User: This nanobody is designed against the bacterial killer suppression protein HigA. How does it sit on the target?

Target sequence: MKITIPDKKLKKLCEEPSVAQKKLGAKAAEKLKSRLADLSAAQAVTELVAGRPHPVQPNKLGKSFYQKFYNFEHLFALDLNGGLRLVFQADVEPLPLKADESLDWSKVNQICIVFVGDYHD

Starting nanobody: EVQLVESGGGVVQPGGSLRLSCAASGSTFIFDFMYWYRQAAGIERELIATINSKGDSYYVDSVKGRFTISRDNSENTMYLQMNSLRAEDTGLYYCAAFQYLGKKFRMYWGQGTLVTVSS

A model of the two together, with the target as the first chain:
Amino acid sequence: MKITIPDKKLKKLCEEPSVAQKKLGAKAAEKLKSRLADLSAAQAVTELVAGRPHPVQPNKLGKSFYQKFYNFEHLFALDLNGGLRLVFQADVEPLPLKADESLDWSKVNQICIVFVGDYHD
Amino acid sequence: EVQLVESGGGVVQPGGSLRLSCAASGSTFIFDFMYWYRQAAGIERELIATINSKGDSYYVDSVKGRFTISRDNSENTMYLQMNSLRAEDTGLYYCAAFQYLGKKFRMYWGQGTLVTVSS
Repeated sequence: MKITIPDKKLKKLCEEPSVAQKKLGAKAAEKLKSRLADLSAAQAVTELVAGRPHPVQPNKLGKSFYQKFYNFEHLFALDLNGGLRLVFQADVEPLPLKADESLDWSKVNQICIVFVGDYHD
Repeated sequence: EVQLVESGGGVVQPGGSLRLSCAASGSTFIFDFMYWYRQAAGIERELIATINSKGDSYYVDSVKGRFTISRDNSENTMYLQMNSLRAEDTGLYYCAAFQYLGKKFRMYWGQGTLVTVSS
């Protein structure tokens, strides 16, 4: 899939192994590398399996995350090490919707990474 | 209403096998992802396997090579074949899935099926 990372600090974290190791530790940095490789190789979000692909509830991600991202819909996460997660949003225009207006993840072939971190709140 | 119901748990000896089932009722749609979790006494619930709608699977290291997750989308059922069972596999086994409902999602959990591995 096509991956975009608008935030400069987050882009460095995802693209530079030394930055990831320093900020996240060696295990989580290796998992982050593996998750990014999976995202690059997959043709749609529904082809993922590693990292327990699952939707995100922003209100359970801590107060500061919720205040930043409360307008974001259809956030999706992959687990890293411990409580750390890689969070992304669909980056497809127009959004591929089902009849019930939910996002059709099987048609999401471009994603935007919005967060890497822990949800300890 | 969507319900997940596990079955197939029981008591087995070390080295034995069990096949768990997770039947989804009240839904005609295919879940994008389904999961098996387990919980031993005094331990947090842990993921053991994930399966997508195409049948691709992923396992945690402790069960890799011994457990096989599968699904039958025509029966709306997921399975866990557990081989070479060990005492540390004892616990309550849960299936889980999610569904988007408009702009929200809901996680569904079964009530669990008990697996006991003892001599």

Advisor: All structures and binding outcomes here are computed predictions, not measurements. The nanobody mainly covers the target's stretch from Thr46 to Gln57, which runs from a helix into a loop. In CDR1, Phe33 lies against target Thr46, Pro53 and Phe76, while Tyr35 meets target Arg52. CDR2 touches target Thr46, Glu47, Val49 and Ala50. CDR3 gathers Phe98, Tyr100 and Phe105 around target Pro55, and its Lys103 forms a salt bridge with target Glu73. This design is the initial baseline.

User: What does the swap Tyr100Ile do?

Advisor: Predicted affinity decreases sharply. The tyrosine rests against target Pro55, His74 and Trp105, whereas the mutant cannot be placed reliably. A short, branched hydrocarbon seems a poor match for this site.

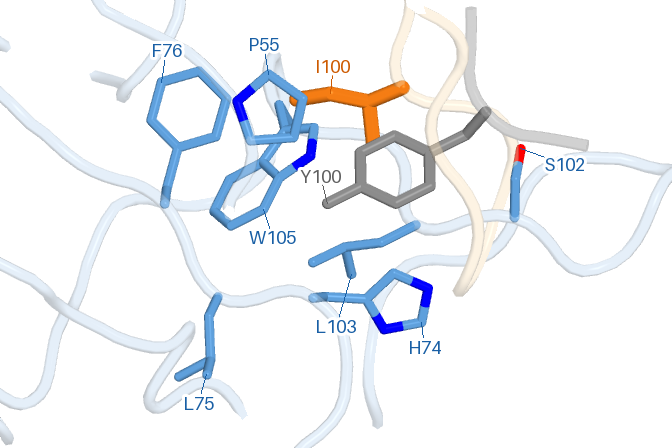
Tyr100Ile overlaid on the baseline pose, with the old side chain gray, the new one orange, and target residues including Pro55, His74 and Trp105 blue. Here and below, any dashes link polar atoms that lie close in one sampled model; some don't hold up in repeat predictions, and the text doesn't count them.

User: And Gln99Val, next door?

Advisor: The predicted effect is strongly negative. Gln99 has no steady target contact, yet the mutant has no dependable pose, so contacts do not explain this. Valine may alter the shape of CDR3.

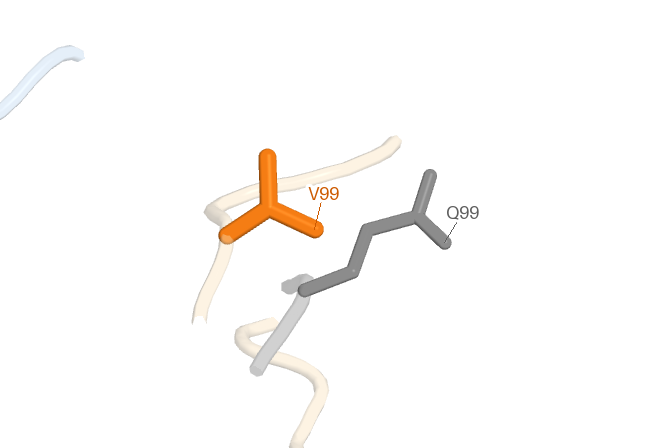
Gln99Val overlaid on the baseline pose, with no target residue near enough to draw.

User: What about Tyr100Phe?

Advisor: By the model, this mutant is far less likely to bind. It keeps the ring that lies against target Pro55, His74 and Trp105, but its placement becomes uncertain. Only the hydroxyl is removed, which suggests that a polar tip matters here.

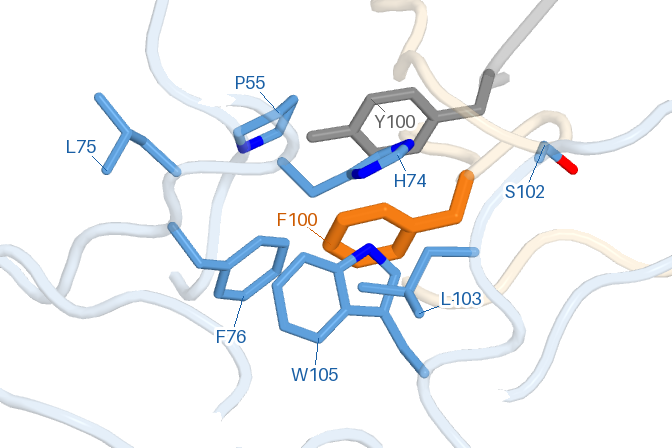
Tyr100Phe on the baseline pose, near target Pro55, His74 and Trp105.

User: How does Phe33Ile fare?

Advisor: The modelled interface deteriorates badly. This CDR1 ring spans target Thr46, Pro53 and Phe76, and no convincing complex forms with isoleucine. Hydrophobicity alone appears insufficient without the ring's flat surface and reach.

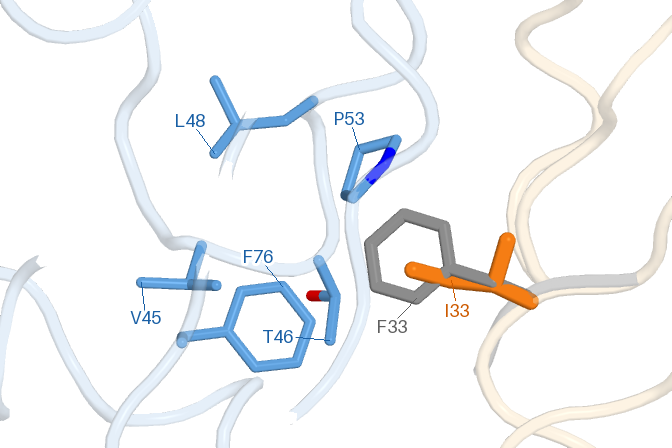
Phe33Ile on the baseline pose, among target Thr46, Pro53 and Phe76.

User: What happens with Gly102Ala?

Advisor: Predicted affinity falls steeply. This CDR3 glycine only grazes target His74, Glu101 and Ser102, but alanine leaves the pose unresolved. The added methyl may crowd the target, or the loop may need backbone angles that favor glycine.

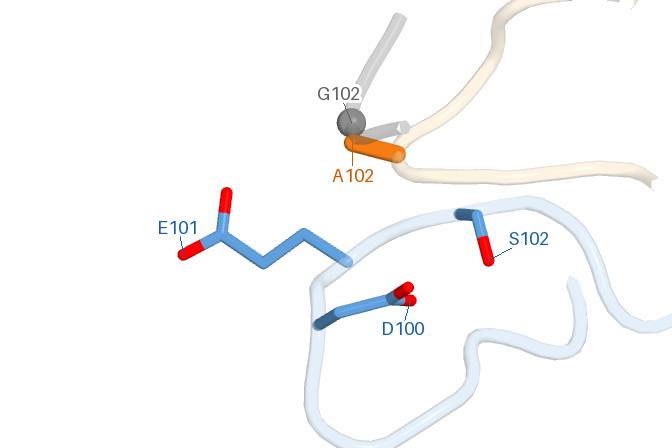
Gly102Ala on the baseline pose, beside target Asp100, Glu101 and Ser102.

User: And Phe33Tyr?

Advisor: It has a large negative predicted effect. Phenylalanine's fit against target Thr46, Pro53 and Phe76 gives way to an uncertain placement. This largely nonpolar patch may lack the room or a bonding partner for a hydroxyl.

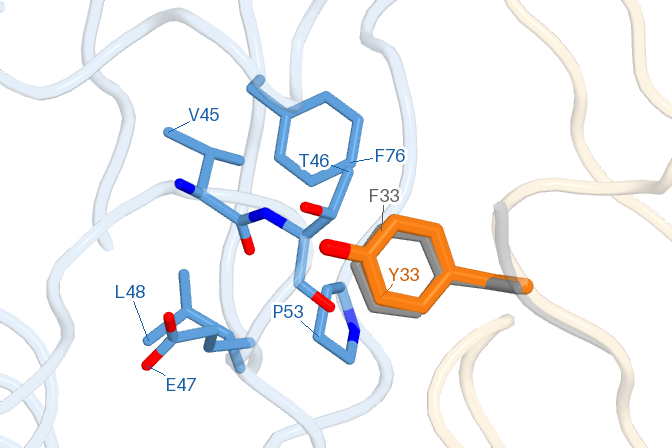
Phe33Tyr on the baseline pose, with target Thr46, Leu48, Pro53 and Phe76.

User: What does Tyr35Phe do?

Advisor: Binding becomes much less likely, by the model. Tyr35 leans on target Arg52 and hydrogen-bonds to the backbone of target Pro53. Phenylalanine cannot make that bond and yields no reliable pose, so the hydroxyl probably anchors CDR1 to the target loop.

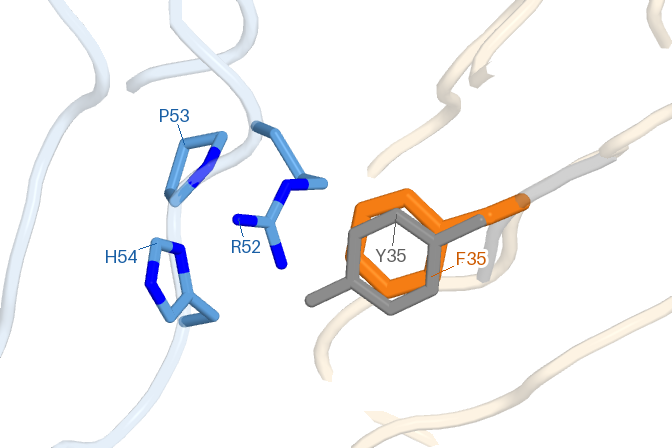
Tyr35Phe on the baseline pose, beside target Arg52, Pro53 and His54.

User: How about Tyr58Ala in CDR2?

Advisor: Predicted affinity decreases. Tyrosine covers target Val49 and Ala50, while alanine reaches only Val49. Binder Tyr35 also loses its packing on target Arg52, and binder Phe105 loses target Val56. Hydrogen bonds appear from the binder's Ile30 backbone to target Lys98 and from binder Asp32 to the target's Trp105 backbone, but Asp32 also nears the like-charged target Asp104. The costs apparently outweigh the gains.

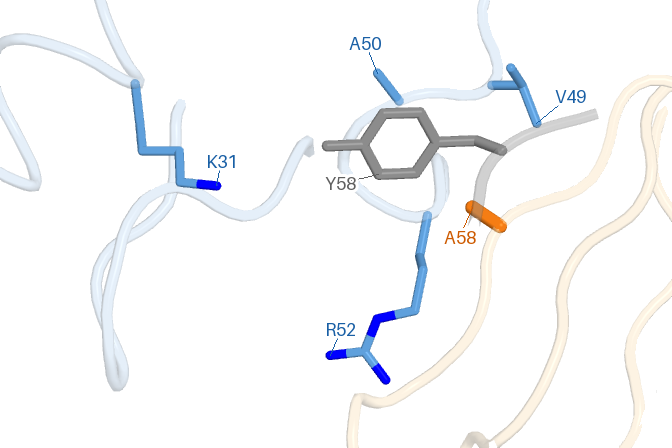
Tyr58Ala with target Lys31, Val49, Ala50 and Arg52.

User: And Tyr58Leu?

Advisor: The modelled interface deteriorates severely. Leucine keeps target Ala50 but loses Val49, while binder Asn52 gains a hydrogen bond to the backbone of target Leu48. Covering both Val49 and Ala50 seems important, though the contacts do not show why leucine does worse than alanine.

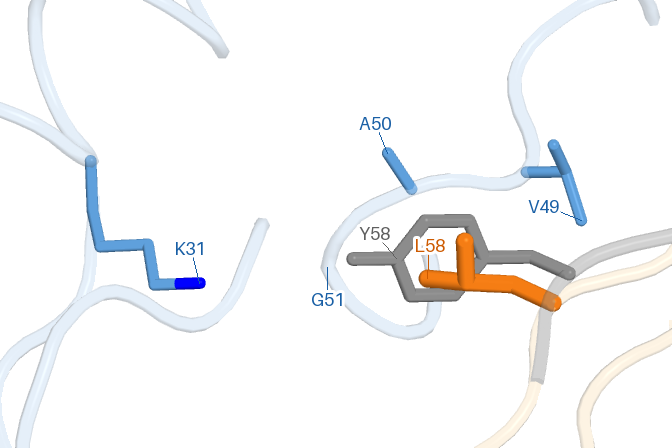
Tyr58Leu with target Lys31, Val49, Ala50 and Gly51.

User: What about Phe105Ile in CDR3?

Advisor: Predicted affinity increases, and this mutant becomes the baseline. Phenylalanine touches target Pro55, Val56 and Gln57, and isoleucine keeps Pro55 and Gln57. No added contact explains the gain, but a smaller side chain may settle more easily against this loop.

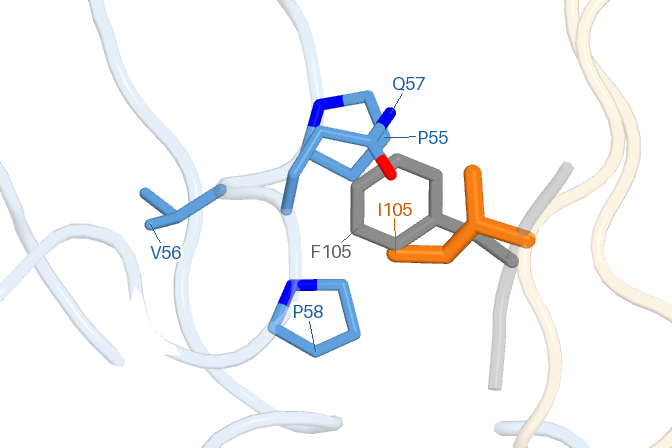
Phe105Ile along target Pro55, Val56, Gln57 and Pro58.

User: What does Tyr100Leu do?

Advisor: The predicted effect is heavily negative. In the new baseline, Tyr100 contacts target Pro55, Ser102 and Trp105 and hydrogen-bonds to that tryptophan. Leucine's side chain cannot form such a bond, which may be why the mutant finds no settled pose.

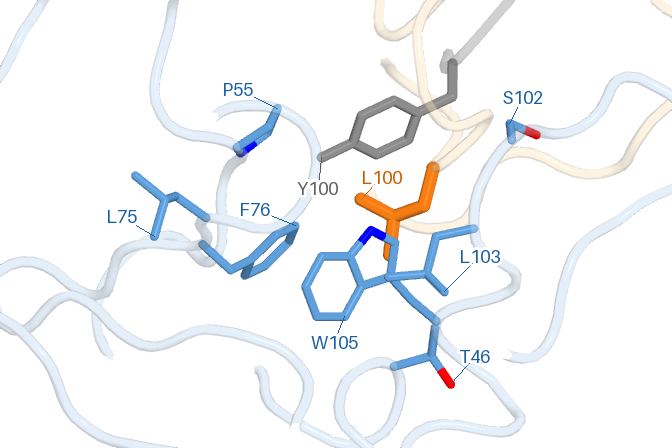
Tyr100Leu on the baseline pose, near target Pro55, Ser102 and Trp105.

User: And Tyr100Glu?

Advisor: The modelled interface improves, so the swap joins Phe105Ile in the baseline. Glutamate gives up tyrosine's packing on target Ser102 and Trp105 but keeps the Pro55 contact and the hydrogen bond to Trp105. Binder Ile105 also picks up target Val56. Given the results for isoleucine, phenylalanine and leucine, this position seems to need a far-reaching polar group more than a ring.

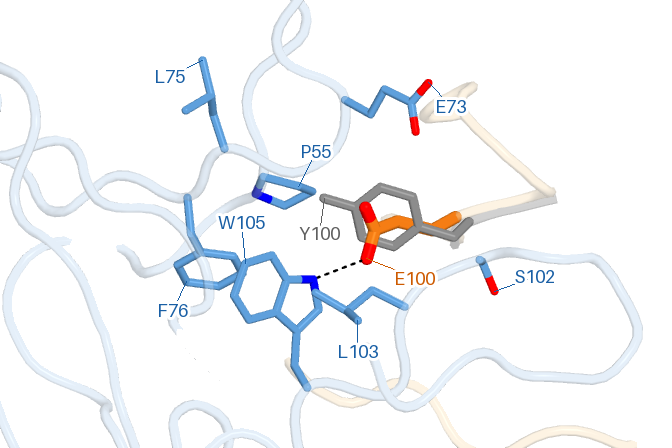
Tyr100Glu with target Pro55, Phe76, Ser102 and Trp105.

User: How does Ile105Trp fare?

Advisor: Predicted affinity drops substantially. Tryptophan retains target Pro55 and Gln57 but loses Val56, and binder Glu100 no longer rests on target Pro55. The bulky ring may displace neighboring parts of CDR3, consistent with isoleucine also outranking phenylalanine.

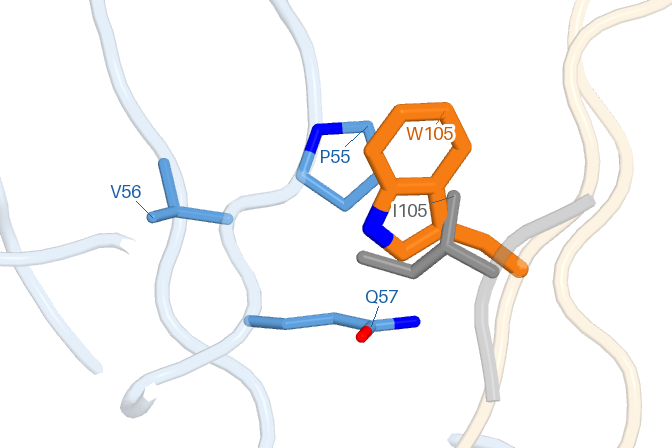
Ile105Trp beside target Pro55, Val56 and Gln57.

User: What happens with Met107Glu?

Advisor: This mutant is more likely to bind, by the model, and becomes the baseline. Neither side chain at this CDR3 position touches the target consistently. However, the backbones of binder Gly102 and Ile105 gain hydrogen bonds to target Asp100 and Gln57, respectively. The benefit is probably indirect, through how the loop sits.

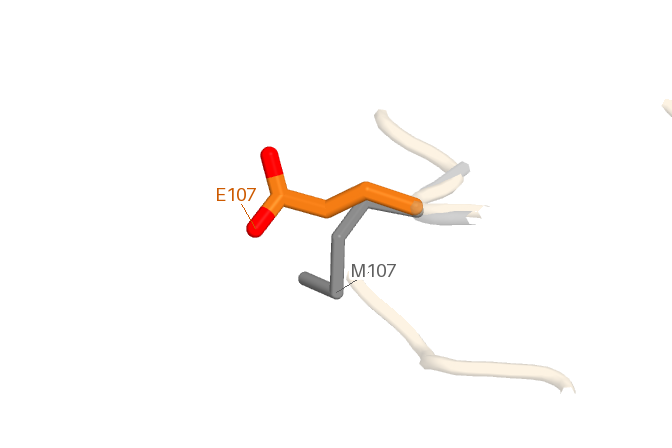
Met107Glu, with no target residue near enough to draw.

User: What about Asn52Lys?

Advisor: The modelled interface deteriorates greatly. In the current baseline, this CDR2 asparagine touches target Val49 and hydrogen-bonds to the backbone of target Glu47. With lysine, no trustworthy pose emerges. Despite the nearby acid, a long, charged chain probably cannot reproduce that close backbone contact.

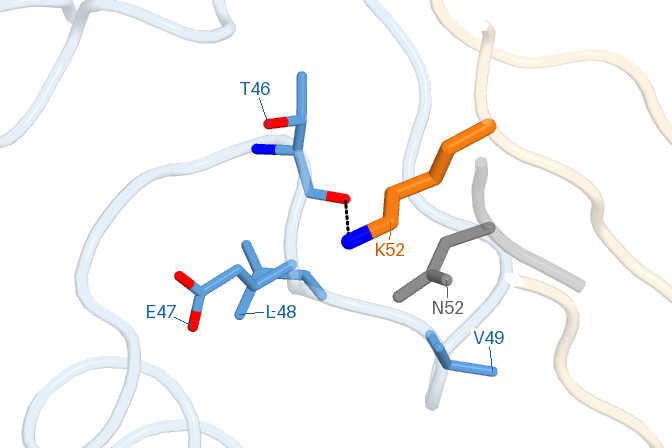
Asn52Lys with target Thr46, Glu47, Leu48 and Val49.

User: And Lys54Arg?

Advisor: Predicted affinity is essentially unchanged, so the baseline keeps lysine. Both residues form a salt bridge from CDR2 to target Glu47, and arginine's added packing there brings no clear benefit. The positive charge is probably what counts.

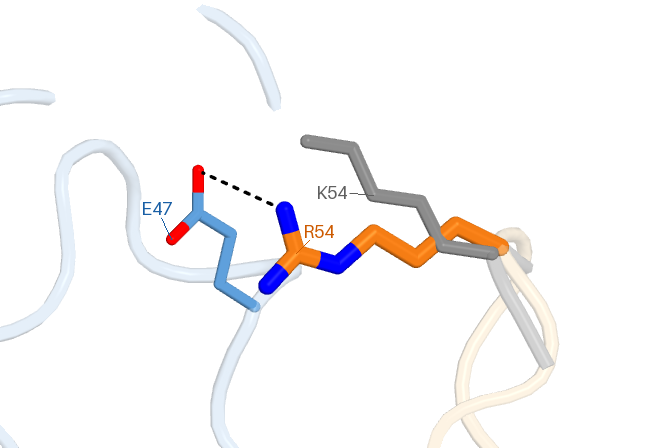
Lys54Arg beside target Glu47.

User: Which design ranks best overall?

Advisor: Phe105Ile + Tyr100Glu + Met107Glu ranks highest, with a confidently modelled interface and a far better predicted outcome than the starting design.

Its sequence: EVQLVESGGGVVQPGGSLRLSCAASGSTFIFDFMYWYRQAAGIERELIATINSKGDSYYVDSVKGRFTISRDNSENTMYLQMNSLRAEDTGLYYCAAFQELGKKIREYWGQGTLVTVSS

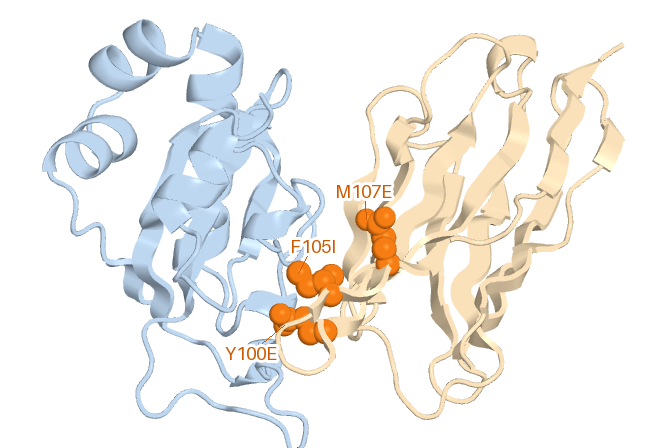
The whole final complex, with the target pale blue, the binder pale orange, and side chains that differ from the start as orange spheres.

User: What does this target want from a binder?

Advisor: In CDR1, the predictions favor phenylalanine at 33 against target Thr46, Pro53 and Phe76, and tyrosine at 35 to bond with the Pro53 backbone. In CDR2, they favor a compact asparagine at 52, a positive charge at 54 facing target Glu47, and tyrosine at 58 across target Val49 and Ala50.

In CDR3, they favor a side chain at 100 that can hydrogen-bond to target Trp105, with glutamate ahead of tyrosine, and a modest hydrophobic residue such as isoleucine at 105 along target Pro55 to Gln57. Binder Gln99, Gly102 and Glu107 are also preferred, perhaps for the loop shape they support.

They disfavor nonpolar side chains at binder position 100, large rings at 105, lysine at 52, smaller residues at 58, and either adding a hydroxyl at 33 or removing the one at 35.